# Fitting a helical minibinder to a YodC family protein

A phenylalanine sits near the tip of the tail of this target, a YodC family protein from Acinetobacter. In the starting model, a 92-residue minibinder gathered side chains from its first and third helices around that ring, while its second helix lay against the target's strands. All structures and binding effects described here were predicted by computation, and none was measured in a laboratory.

Target sequence: MSDFEEGDVVYLKSGGPKMTITEIRDARNSCCEWFDQHDELKRGSFKNSTLTKINPRMSNGPNSGSSLNSGGMPTFNL

Starting binder: SSKESARMSRRIIALLNNLVKAIKEAPDDKDAEKQVKGYAIVAKSMGFNKDMLLSHTRILIAQVKAQKKPSKKVIKMLKKFIKAVEKEYAKD

Structure prediction before any mutation:
């Protein structure tokens, strides 16, 4: 359970969004990335002791993201 | 569903915007390639449709080439991202 590696899908034990471990910084900390309620990619460092691979669907859940349609050609921040 | 497709497109755009920023901020090609691999891992782990991801990436490359001062580094690394996505998604 405490054997985390890059690419693992994890959640905060307290509940939260699906996150991906992008780097194991040291024995106690990992970098994670996730999408927030606005579909923006966020990044943060978390103590491994706060993370779990177990999906907390039974916890008070997440949030709804925006459901806006996006039918056009994608446009990037260049 | 079309709602889920639109959300996936928005998330792919956000991921690719962050990838371009990471490529530009990387001090050299070696660090940029590490970012490229990391973003491919994130994309797969989040369940992005491969074809949609690659289609968006190709559109992004075209948009970078259309800039007044196109970054050769960004174009090169986005092409490597296509390869990294193909490799990462083939692991299953």
């Amino acid at each position: 359970m405490s054997d985390f590696e890059e690419g693992d899908v994890v959640y905060l034990k307290s509940g939260g969004p699906k996150m991906t471990i992008t780097e194991i910084r040291d024995a106690r900390n990992s970098c994670c990335e996730w999408f927030d309620q606005h579909d923006e990619l966020k990044r943060g460092s978390f103590k491994n002791s706060t993370l779990t691979k177990i999906n907390p669907r039974m916890s008070n859940g997440p949030n709804s993201g925006s459901s806006l349609n996006s039918g056009g050609m994608p446009t990037f921040n260049l | 569903s079309s709602k889920e497709s639109a959300r996936m497109s928005r998330r792919i755009i956000a991921l690719l915007n962050n990838l371009v920023k990471a490529i530009k901020e990387a001090p050299d090609d070696k660090d940029a390639e590490k970012q490229v691999k990391g973003y491919a891992i994130v994309a797969k782990s989040m369940g992005f449709n491969k074809d949609m991801l690659l289609s968006h990436t190709r559109i992004l490359i075209a948009q970078v080439k259309a800039q007044k001062k196109p970054s050769k580094k960004v174009i090169k690394m986005l092409k490597k991202f296509i390869k990294a996505v193909e490799k990462e998604y083939a692991k299953d």

Each design made one or two replacements in the incumbent, the best binder up to that point, and was compared with it.

## Helix 2 and the end of helix 3

The first design combined G38→K in helix 2 with Q67→M in the loop after helix 3, and predicted binding was much stronger. Glycine had made no lasting contact, whereas lysine lay against the target's T22 and formed a salt bridge with its E33, despite the target's positive R43 nearby. Methionine rested on target L78, as glutamine had. The new contacts suggested that lysine contributed more, though this design could not separate the replacements. Both were carried forward.

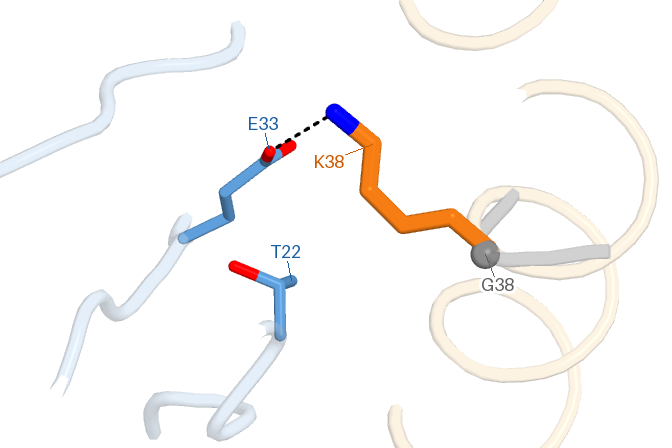
G38→K beside target T22 and E33, with the old side chain in gray, the new one in orange and target residues in blue. Only one of the repeated predictions is pictured each time, with dashes for its possible hydrogen bonds; only those that persist from model to model count as bonds in the text.

With K38→Y, computed binding stayed about level. Tyrosine gave up the salt bridge to target E33 but still touched T22 and also reached E23. Among other shifts, the binder's K34 paired with target E23, and the backbone of binder S45 lost its hydrogen bond to target K18. Gains and losses may have cancelled out, and the incumbent kept its lysine.

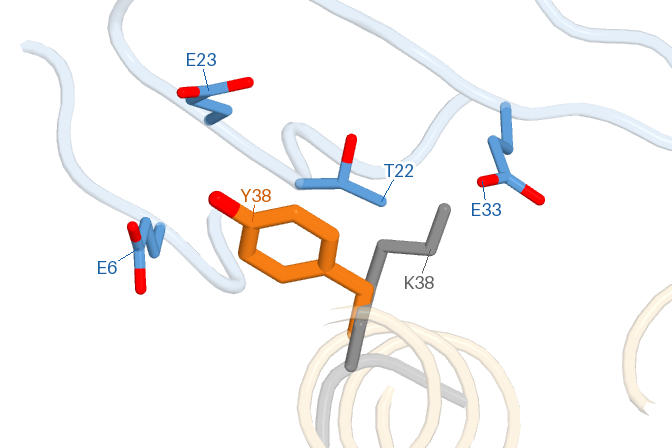
K38→Y with target E6, T22, E23 and E33.

Pairing S45→L in helix 2 with Q63→Y in helix 3 ranked far worse. In the incumbent, the small serine hydrogen-bonded to target T20 and K18, while the glutamine bonded to the backbone of target P74 and leaned on F76. The variant could not be placed reliably on the target, so its contacts were unknown. Leucine has no hydroxyl and tyrosine no side-chain amide, and both add bulk, so either could have spoiled a close polar fit.

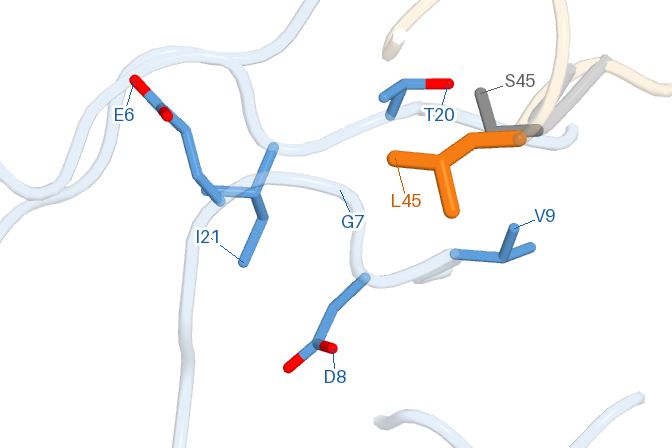
S45→L laid onto the earlier design's pose, with target residues including V9, T20 and I21.

## Around the target's F35, D39 and L41

Two conservative replacements in helix 1, R7→K and L15→V, were predicted to impair binding severely. The arginine had only grazed target D39 and N63, and the leucine had only brushed target F35 and L41. No trustworthy arrangement emerged for the variant. Both new side chains are shorter, but such faint contacts did not explain so large a drop.

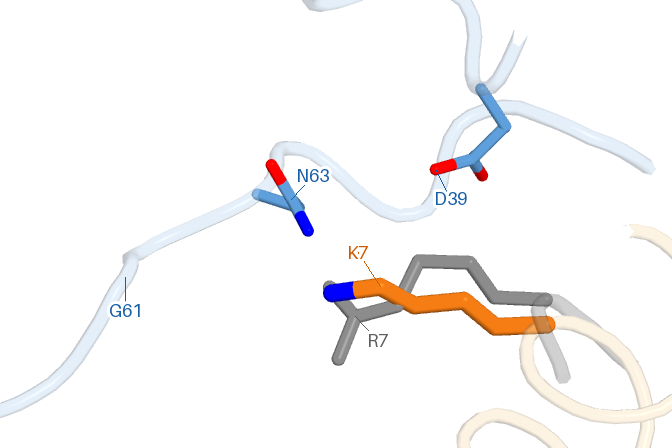
R7→K near target D39, G61 and N63.

Computed binding went down sharply with Y39→R in helix 2 and F48→Y in the following loop. The binder's Y39 had rested on target L41 and hydrogen-bonded to R43, and its F48 had met the ring of target F35. The variant's position on the target was uncertain. An arginine close to target R43, or a hydroxyl in a nonpolar contact, might have been costly, but neither was tried alone.

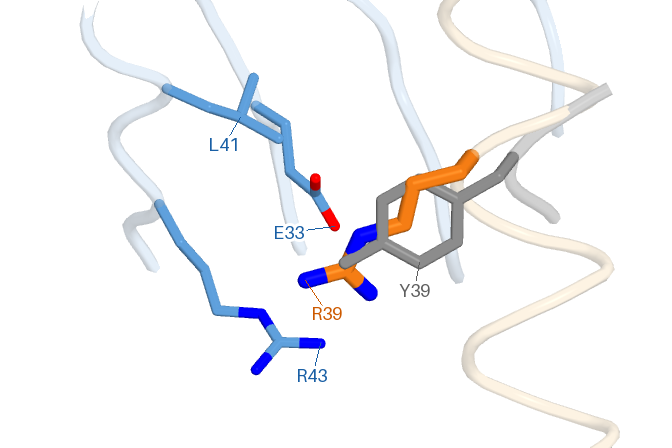
Y39→R among target E33, L41 and R43.

## Along the target's tail

A6→Y, near the start of helix 1, made predicted binding much weaker. Alanine had sat against target S70, while tyrosine met M73 instead. Farther away, binder K38 lost its salt bridge to target E33, and binder S45 its backbone bond to target K18. Those bonds had also disappeared with K38→Y at no net cost, so a likelier cause was a large ring in a spot suited to a methyl group.

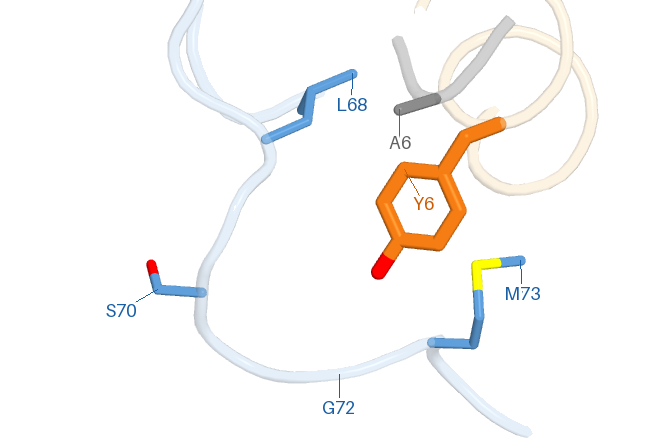
A6→Y alongside target L68, S70, G72 and M73.

The design carrying L60→Y in helix 3 and M67→Y in the loop beyond it ranked worse. Y60 kept leucine's contacts with target F76 and L78 and added a hydrogen bond to the backbone of N77, while Y67 stayed on target L78. The surroundings rearranged, with binder Q63 gaining contact with target L78 and binder V64 losing it. The bulkier rings may have seated the tail less well, even with extra hydrogen bonding.

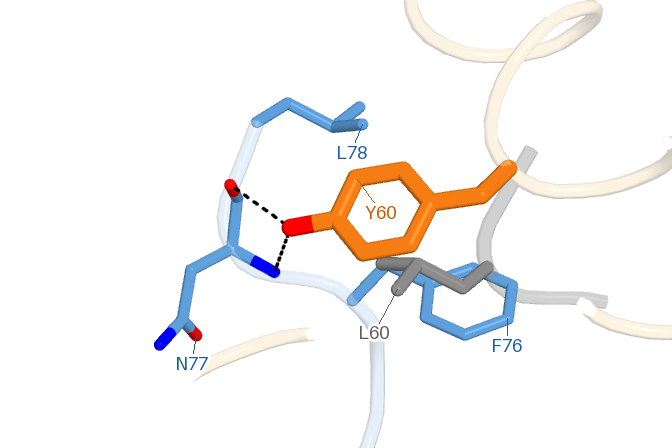
L60→Y with target F76, N77 and L78.

## Facing the target's strands

R11→Y in helix 1 was predicted to be very harmful. Arginine had lain against target F35 and D39 and formed a salt bridge with the latter. The model gave no dependable placement for the variant. Tyrosine offers a surface for packing but no positive charge, so this spot probably needed arginine's combination of reach and charge.

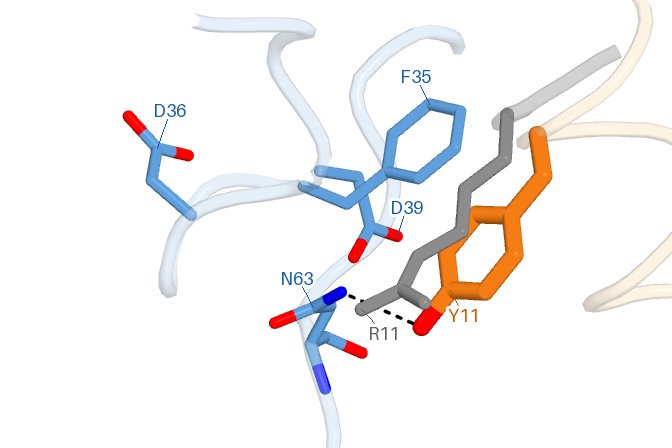
R11→Y near target F35, D36, D39 and N63.

Computed binding went up with Q35→E in helix 2. Neither glutamine nor glutamate held a consistent contact with the target, so direct contacts did not account for the gain. A longer-range electrostatic effect was one possibility. This design became the incumbent, adding E35 to K38 and M67.

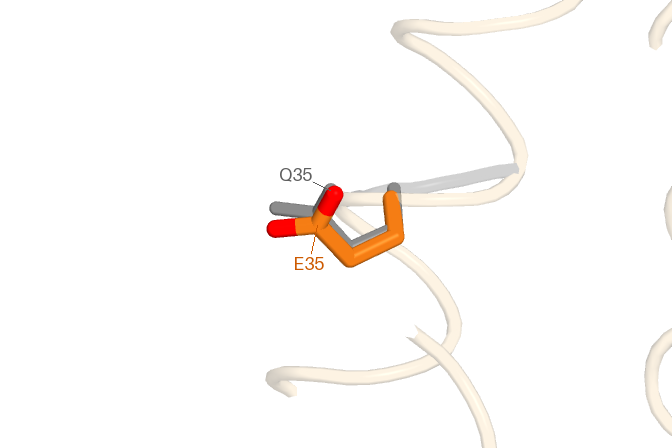
Q35→E, with no target residue close enough to be drawn.

Enlarging the aromatic residue in the loop after helix 2, F48→W, weakened predicted binding. Tryptophan still touched target F35, and binder V42 gained contact with target T20, but the binder's M46 came away from target K18, M19 and T20. The larger ring apparently kept its own partner at a neighbor's expense.

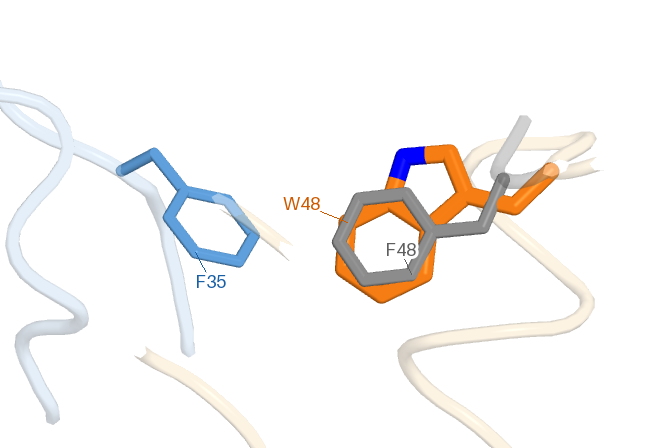
F48→W next to target F35.

N18→Y in helix 1 ranked worse than the incumbent. Asparagine had touched target L41 and hydrogen-bonded to R43, and tyrosine kept only the L41 contact. The compact amide seemed the better match for a spot where nonpolar and charged target side chains lay together.

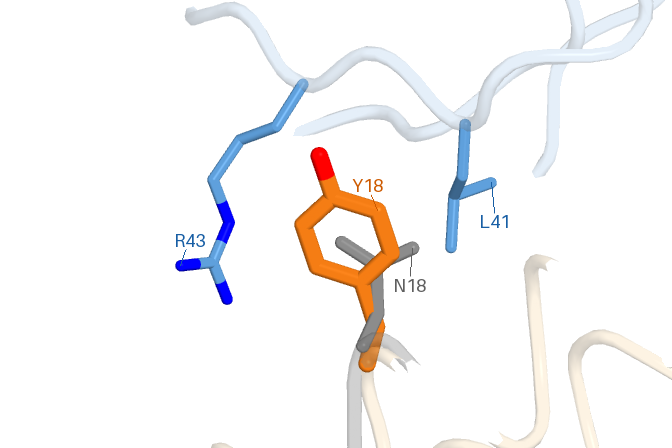
N18→Y with target L41 and R43.

Removing a single methyl group from helix 1, A14→G, sent computed binding far down. Alanine had been in only light contact with target F35, D39 and L41, and glycine kept no regular contact at all. That small difference hardly explained the result. Glycine tends to destabilize helices, so it may have loosened the segment carrying the binder's R11 and N17.

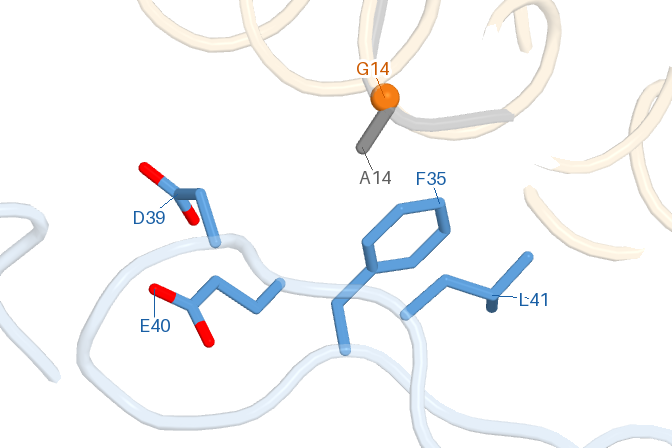
A14→G near target F35, D39, E40 and L41.

## The charged patch and the tail

Together, K38→Y in helix 2 and I59→S in helix 3 were predicted to impair binding. Tyrosine stayed on target T22 and exchanged the E33 salt bridge for packing and a hydrogen bond with E23. Isoleucine had covered target M73 and P74, whereas serine merely skimmed F76, and binder L60 lost touch with target L78. New salt bridges elsewhere on helix 2 did not make up the difference. Since K38→Y alone had been harmless in an earlier incumbent, the lost nonpolar packing at position 59 was the likelier cause.

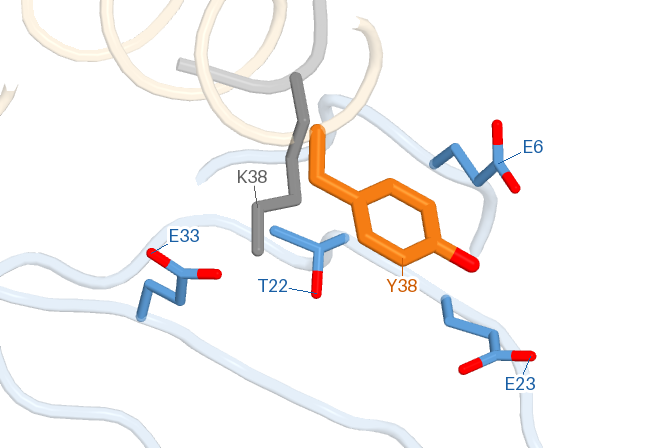
K38→Y shown with target E6, T22, E23 and E33.

Predicted binding was stronger with I13→T in helix 1 and Y39→K in helix 2. Threonine kept isoleucine's contact with target F76 but let go of P74. Lysine stayed against target L41, lost tyrosine's hydrogen bond to R43, and took over the salt bridge to target E33 from binder K38. The binder's E35 now paired with target R43, and its K37 with target E6.

Binder K39 and E35 thus faced target E33 and R43 as complementary pairs, which may have outweighed the like charges they also brought close. Neither replacement was isolated, and both joined the incumbent. A positive charge was evidently acceptable at position 39 here, so charge alone was a doubtful explanation for the earlier result with Y39→R and F48→Y.

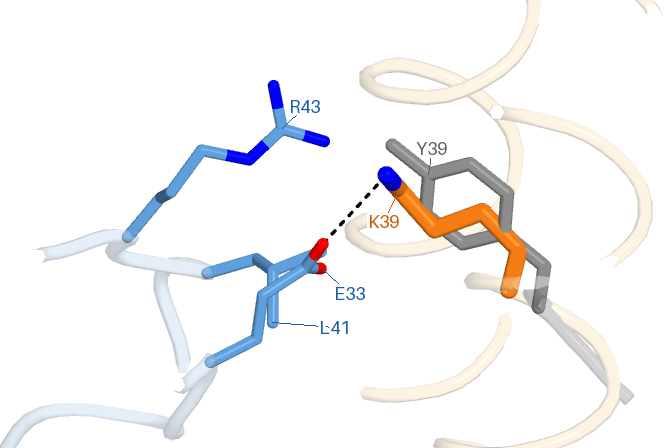
Y39→K among target E33, L41 and R43.

## Beside the target's L78 and T20

M67→Q, restoring the starting loop residue, was predicted to be harmless, with no clear gain either. Both side chains rested on target L78, and methionine stayed in the incumbent. This indifference suggested that G38→K had supplied most of the first design's gain, although other positions had changed since then.

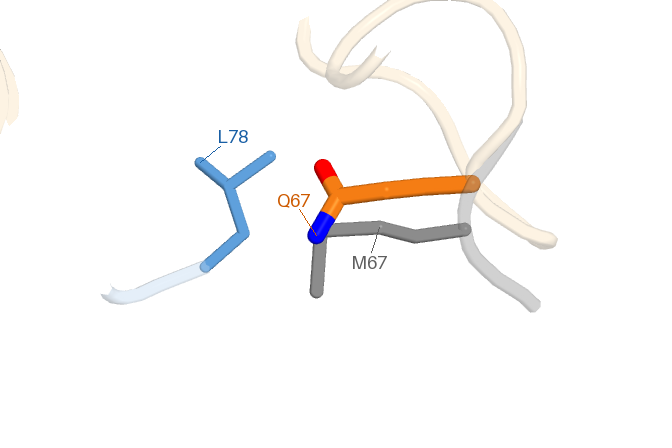
M67→Q beside target L78.

With S45→W in helix 2, the design ranked far worse. Serine had nestled against target T20 and hydrogen-bonded to it, while the tryptophan variant found no reliable fit. Together with the earlier design containing S45→L, this suggested that the helix ran too close to the target's strand here to admit a bulky side chain.

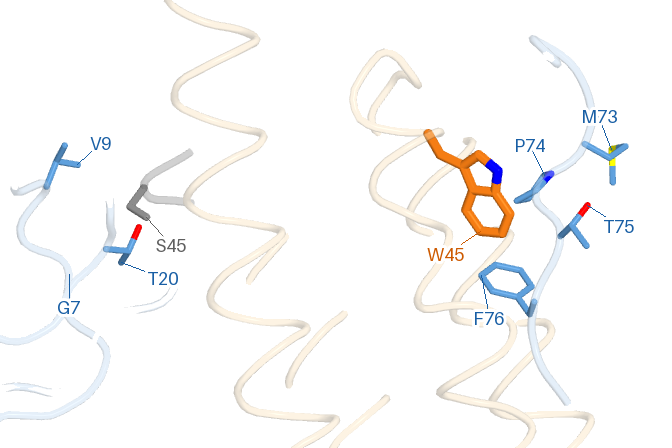
S45→W laid onto the earlier design's pose, with target residues including V9, T20, M73 and F76.

## The whole interface

The best design overall carried I13→T, Q35→E, G38→K, Y39→K and Q67→M. Its predicted binding was much stronger than that of the starting binder, and its interface was modelled with confidence.

Final binder: SSKESARMSRRITALLNNLVKAIKEAPDDKDAEKEVKKKAIVAKSMGFNKDMLLSHTRILIAQVKAMKKPSKKVIKMLKKFIKAVEKEYAKD

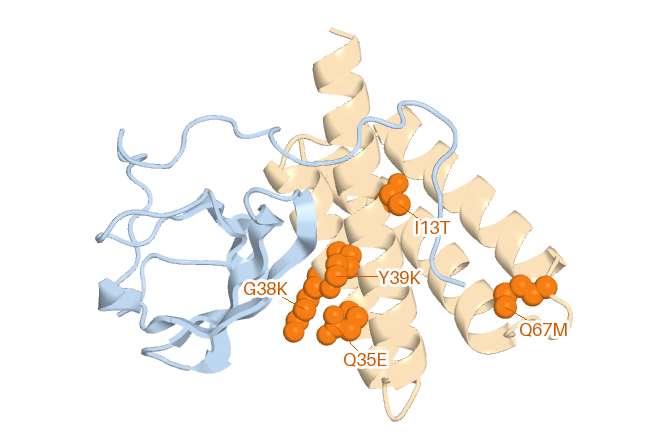
The final complex, with the target in pale blue, the binder in pale orange and side chains that differ from the start as orange spheres.

Along the target's tail, the predictions favored a largely nonpolar cradle. The binder's T13, L16, N17, L60 and Q63 surrounded target F76, with N17 also bonding to the tail's backbone, and binder I59 covered target M73 and P74. Another cluster enclosed target F35 with the binder's R11, L15, M46 and F48, where phenylalanine was preferred to tryptophan.

Around these clusters, the predictions favored matched charges: arginine at binder position 11 for target D39, lysine at 39 for target E33 and glutamate at 35 for target R43. Position 38 seemed to want a side chain long enough to reach target T22, with lysine and tyrosine about equal, and position 67 accepted methionine or glutamine.

Elsewhere on the binder they favored compact residues: alanine at 6 and 14, asparagine at 18 and serine at 45. The changes to avoid, by these predictions, were large rings at 6, 18 or 45, tyrosine at 11, glycine at 14, paired tyrosines at 60 and 67, and probably a small polar residue at 59.